# Nanobody mutations against indole-3-glycerol phosphate synthase

The target was indole-3-glycerol phosphate synthase from Methanobacteriaceae, an enzyme of tryptophan biosynthesis. The site was a mostly helical surface where charged residues surrounded leucine, isoleucine and tyrosine side chains.

Target sequence: MKFTDIIRERERLLEIRKKYQPLAELKENIKRVKLRTDFKKSLRKDEDVSIICEYKPASPSLGEISQLTVGDVVPLFEEGGASAVSVLTEESFFKSNIDNLKLACKITRLPLLRKDFIMDPYQIYEARAYGASAVLLMADIYPDLGEGIEICNYLDMDALVECKNQKEIETAVKAGAEVIGINNRDFNDFKIDLGRTEKMASYVPSNITLVSESGVQTPEDVHFLSELGVDALLVGSSIMKSSNILEKVNSLVLAGKNSKTGRSKGQR

Starting nanobody: QVQLQESGGGLVQAGGSLRLSCAASGSISIFFLYTWYRQAPGKQREWVATMLSNGEISYASSVEGRFTLSRDNAKNTVYLQMNSLKPEDTAVYYCNLDVFLRDYWGQGTQVTVSS

All structures and binding effects described here were predicted by computation, and none was measured experimentally. Numbering is sequential along each chain and follows no antibody scheme.

In the starting nanobody, framework W47 and CDR2 T50 rested on target L103, while CDR1 L33 lay against target K102 and K106. In CDR3, D98 formed salt bridges with both lysines, and L101 reached target N29, A129 and Y130. A script chose the mutations, applying each set to the best design so far.

## 1. T50M/R102K

T50M/R102K reduced predicted binding. T50 had sat against target L103, while CDR3 R102 had only grazed target E25 and N29. The mutant could not be placed reliably, so its contacts were unknown, and the starting design was kept.

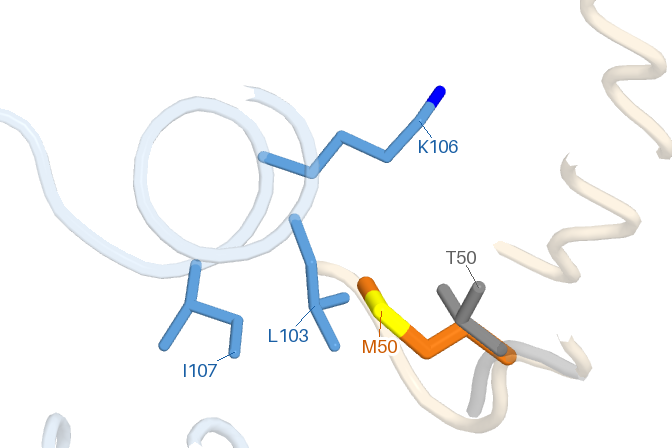
T50M overlaid on the earlier pose near target L103, K106 and I107, with the old side chain gray, the new one orange and target residues blue. In every panel, a dashed line is a polar contact in that particular model; the text counts only contacts that most of the models share.

## 2. T50V/E56N/L101D

With T50V/E56N/L101D, predicted binding was reduced, and no dependable pose emerged. CDR2 E56 had contacted target T69, and T50 target L103. Aspartate at 101 was plausibly a poor replacement for a leucine lying against target A129 and Y130, although either CDR2 mutation could have contributed.

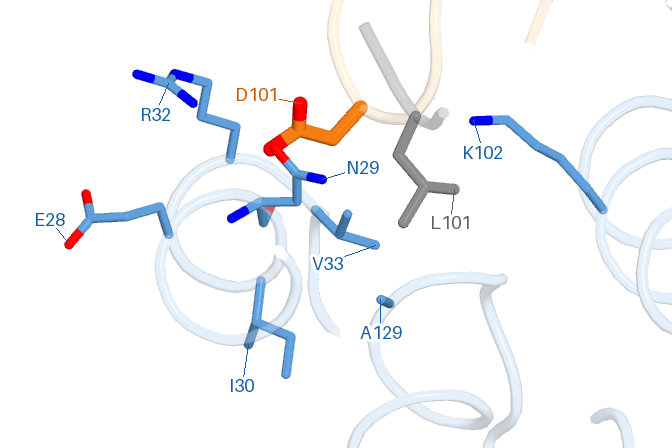
L101D with target N29, R32, K102 and A129.

## 3. L52M/F100H

L52M/F100H improved predicted binding and was carried forward. In CDR2, M52 settled against target L103, which leucine had only brushed. In CDR3, H100 kept the contact with target Q21 and traded a backbone hydrogen bond to target N29 for packing and a hydrogen bond with target E25. Nanobody S58 lost its hydrogen bond to target T69. Either methionine's flexible reach or histidine's polar ring could have supplied the gain.

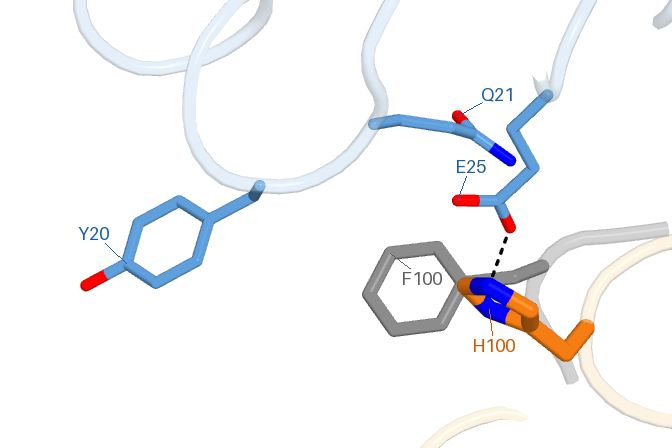
F100H beside target Y20, Q21 and E25.

## 4. E56S/R102P

Predicted binding was greatly reduced by E56S/R102P. E56 had made little contact with target T69, and R102 had sat near the like-charged target R32. Proline removed that charge but may have distorted CDR3 by restricting its backbone; there was no reliable pose to check.

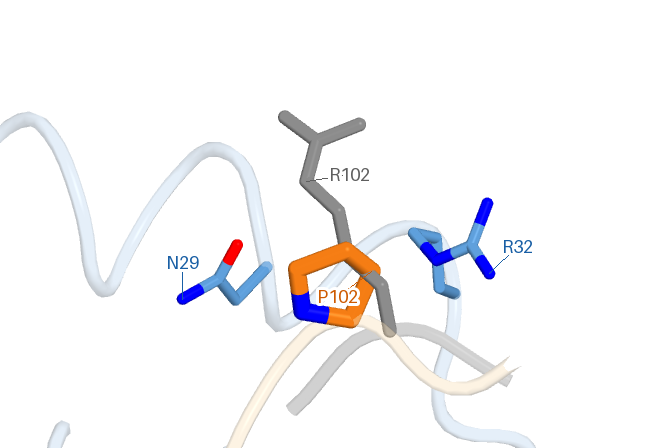
R102P near target N29 and R32.

## 5. F31A/N96D/R102D

F31A/N96D/R102D left predicted binding essentially unchanged and was not adopted. In CDR3, D96 turned a hydrogen bond with target K106 into a salt bridge, and D102 paired with target R32. Meanwhile, CDR1 A31 gave up phenylalanine's contact with target D99, and H100 lost its hydrogen bond to target E25. Gains and losses may have cancelled.

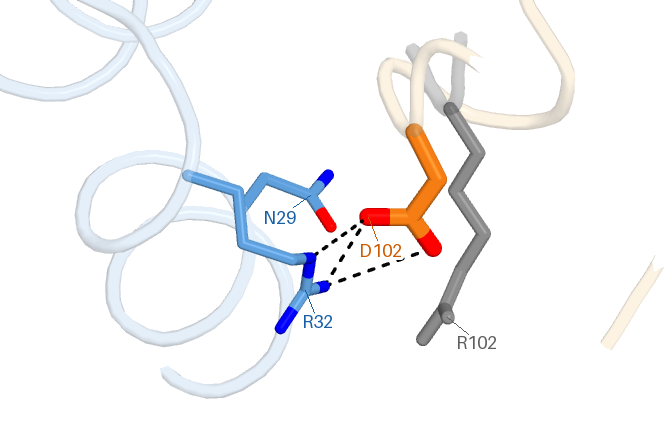
R102D near target N29 and R32.

## 6. L33F/L101I/D103E

L33F/L101I/D103E greatly improved predicted binding, giving the new best design so far. F33 retained leucine's contacts with target K102 and K106 and added target D99 and L103. I101 touched target A129 in place of K102, and the CDR3 acid at 103 switched its salt bridge from target K106 to K102, which nanobody D98 released. Broader packing at 33 was one plausible cause, but no mutation was tested alone.

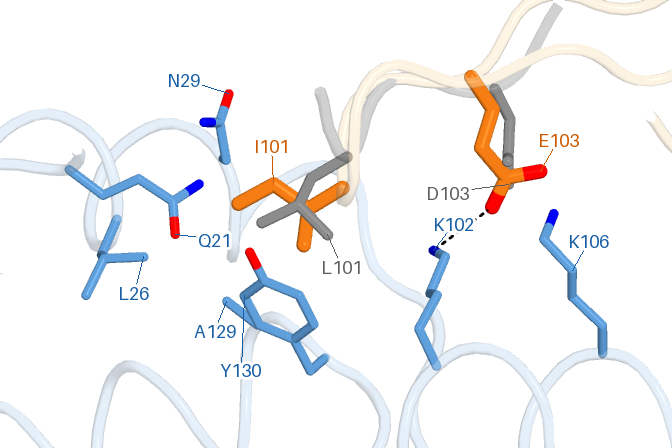
L101I/D103E with target N29, K102, K106, A129 and Y130.

## 7. F32L/F33L/D98W

After F32L/F33L/D98W, predicted binding was sharply reduced, with no trustworthy placement. The mutations removed the broadly packed F33 ring and the D98 salt bridge to target K106. CDR1 F32 had held no consistent target contact, though it might have supported the loop.

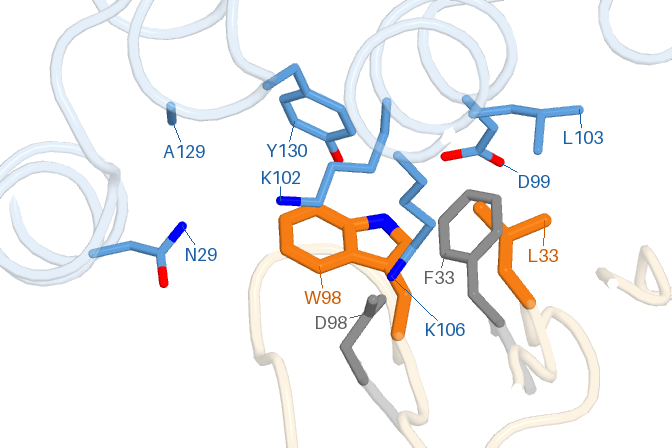
F33L/D98W among target D99, K102, L103 and K106.

## 8. T50E/H100I

T50E/H100I strongly reduced predicted binding. T50 had contacted target L103, and H100 had by then come to lie on target D99 and Y130. A charge beside that leucine could have been costly, as could losing the histidine ring, but the mutant's pose was too uncertain to tell.

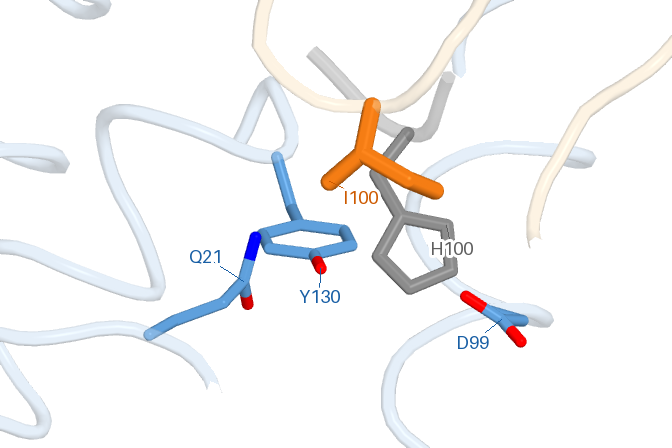
H100I overlaid on the earlier pose beside target Q21, D99 and Y130.

## 9. F33L/D98W/I101L

Predicted binding improved with F33L/D98W/I101L, and all three were retained. The pose shifted. W98 lay against target K102 instead of bridging to target K106, consistent with the way an indole can cover a lysine's hydrocarbon stem. L33 kept the partners F33 had held. L101 contacted target Q21, E25, L26, N29 and Y130, with backbone hydrogen bonds to target N29 and R32.

In CDR1, I30 reached target Y20 and F31 target R17 and Y20, while framework Q44 let go of target R109. Since design 7 shared F33L/D98W, the opposite outcomes pointed to a need for F32, L101 or both in this setting.

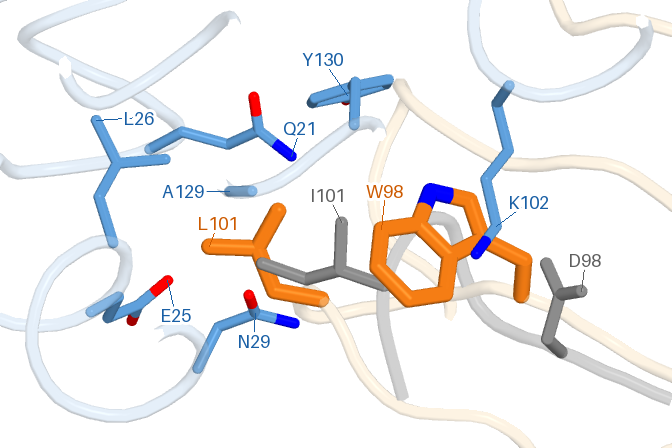
I101L/D98W with target Q21, E25, L26, N29, K102 and Y130.

## 10. F31V/T50I/R102K

F31V/T50I/R102K greatly reduced predicted binding and yielded no reliable complex. F31 had spread across target R17, Y20 and Q21, a surface that valine was probably too small to cover. The contacts of T50 with target L103 and R102 with target R32 were also at stake.

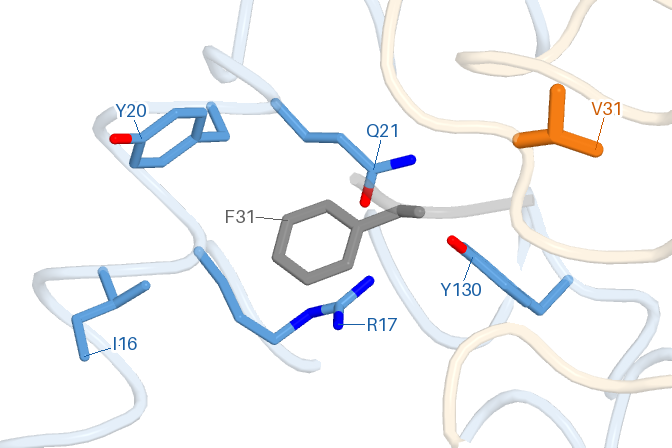
F31V overlaid on the earlier pose beside target R17, Y20 and Q21.

## 11. F32L/E56Q

For F32L/E56Q, predicted binding was much reduced. F32 had only skimmed target D99, and E56 target N97, so direct contacts did not explain the loss, and the mutant's pose was unresolved. Together with design 7, this suggested that F32 helped to shape CDR1.

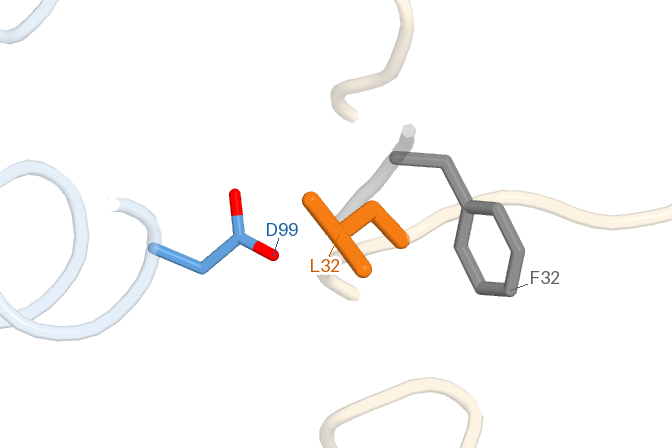
F32L near target D99.

## 12. F31W/M52F/L101R

F31W/M52F/L101R reduced predicted binding severely, leaving no credible pose. All three positions had been engaged: F31 around target Y20, M52 on target D99 and N100, and L101 around target L26 and Y130. Larger side chains may have crowded these spots, and R101 may have been repelled by target R32.

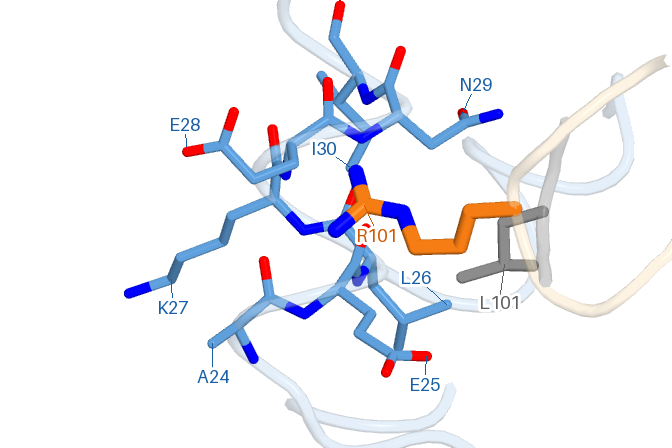
L101R overlaid on the earlier pose beside target E25, L26 and N29.

## 13. E56Q/E103D

E56Q/E103D improved predicted binding and became the best design so far. Q56 stayed in marginal contact with target N97, while the shorter D103 lost glutamate's salt bridges to target K102 and K106. These contacts did not account for the gain. The tolerance of Q56 here did make F32L the likelier cause of the loss in design 11.

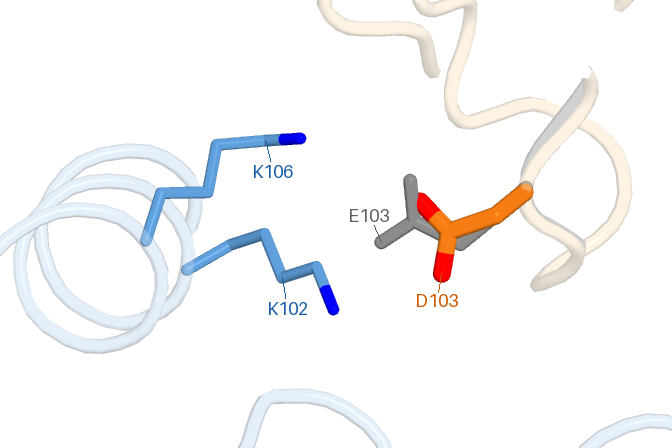
E103D near target K102 and K106.

## 14. I57F/R102L

Predicted binding was reduced with I57F/R102L. CDR2 position 57 scarcely met target T69 before or after. L102 lay against target N29 and R32 without arginine's like charge, but neighbouring L101 lost its backbone hydrogen bonds to both. Those bonds may have mattered more than the relief of repulsion.

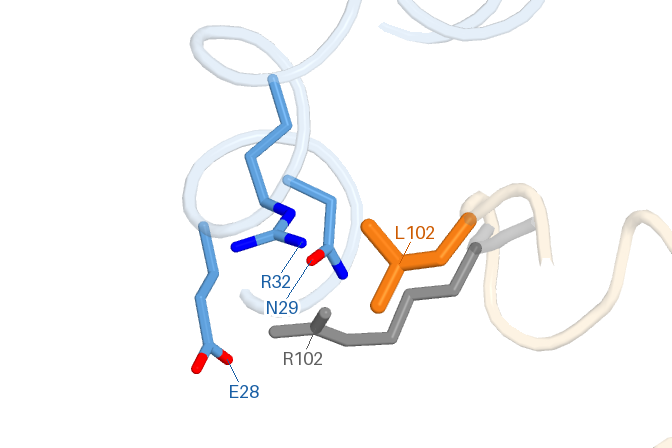
R102L beside target E28, N29 and R32.

## 15. S29D/F31I/D103T

S29D/F31I/D103T caused a large reduction in predicted binding, and the nanobody could not be positioned with confidence. CDR1 S29 had only grazed target Y20, and D103 target K102 and K106. Losing the well-packed F31 ring was therefore the simplest explanation, though it was not isolated.

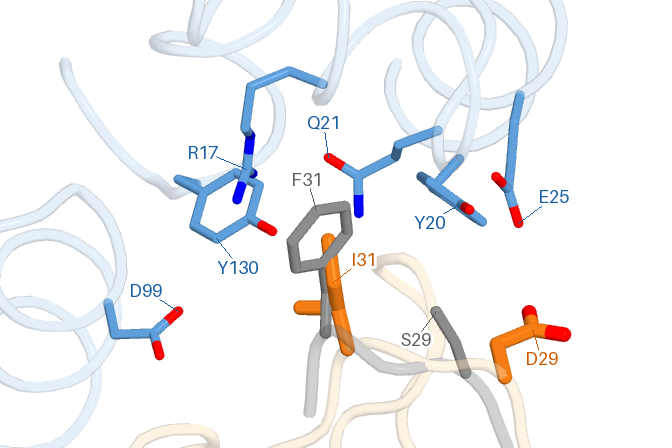
F31I/S29D overlaid on the earlier pose near target R17, Y20 and Q21.

## 16. L33M/S58T

L33M/S58T reduced predicted binding. M33 still met target D99 and K102 but lost target L103 and K106. In CDR2, T58 rested on target G71 and L103 without serine's hydrogen bonds to target T69 and the G71 backbone. I30 and F31 also lost contacts, suggesting that these conservative mutations had loosened CDR1's fit.

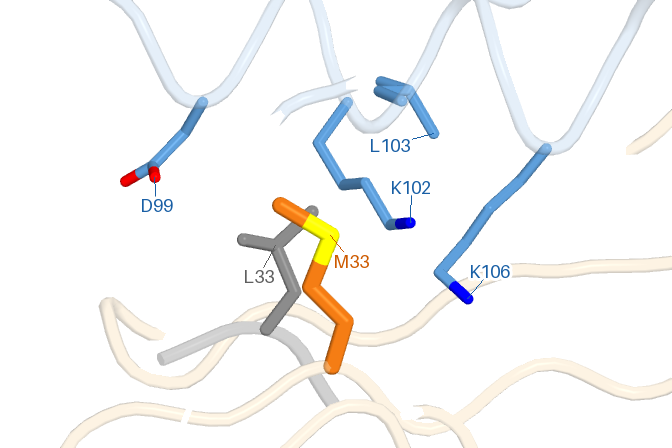
L33M among target D99, K102, L103 and K106.

## 17. F31P/S53Y/W98F

With F31P/S53Y/W98F, predicted binding was greatly reduced. P31 touched target Y20 but no longer R17 or Q21. CDR2 Y53 still hydrogen-bonded to target D99 but lacked the backbone bond seen with serine, and F98 remained on target K102. A new salt bridge from D103 to that lysine apparently could not offset the thinner packing, which included W47 leaving target L103.

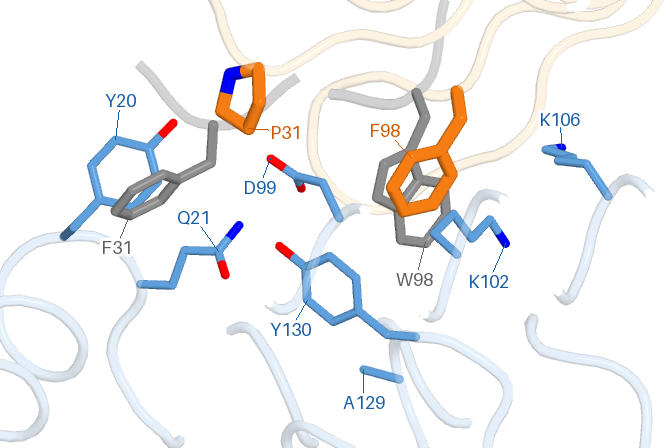
W98F/F31P with target Y20, Q21, K102 and K106.

## The best design

Design 13 was the best overall, with a confidently modelled interface and greatly improved predicted binding relative to the start. It carried L52M/E56Q/D98W/F100H, as positions 33, 101 and 103 had returned to their original residues.

Final sequence: QVQLQESGGGLVQAGGSLRLSCAASGSISIFFLYTWYRQAPGKQREWVATMMSNGQISYASSVEGRFTLSRDNAKNTVYLQMNSLKPEDTAVYYCNLWVHLRDYWGQGTQVTVSS

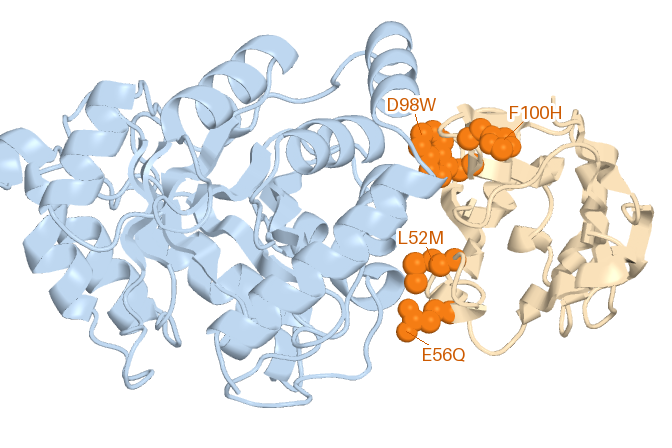
The final complex, with the target pale blue, the nanobody pale orange and the side chains that differ from the start as orange spheres.

## What the predictions favored

The predictions favored nonpolar side chains spread across the target's helices. In the final pose, these were phenylalanine at 31 against target R17, Y20 and Q21, leucine at 101 near target L26 and Y130, and tryptophan at 98 on target K102. L33, W47 and the small T50 gathered around target L103, with flexible M52 nearby on target D99 and N100. Serines at 53 and 58, N96 and the backbone contacts at 101 supplied hydrogen bonds.

Extra salt bridges were no dependable gain, and removing the positive charge at 102 never came with improved predicted binding. The predictions disfavored designs that replaced T50 or F32, put a charge at 101, or enlarged S53 or S58. Replacing F31 was tolerated before the pose shifted, but always accompanied a large loss once its ring lay on target Y20. Because every design combined mutations, these preferences for individual positions remained inferences.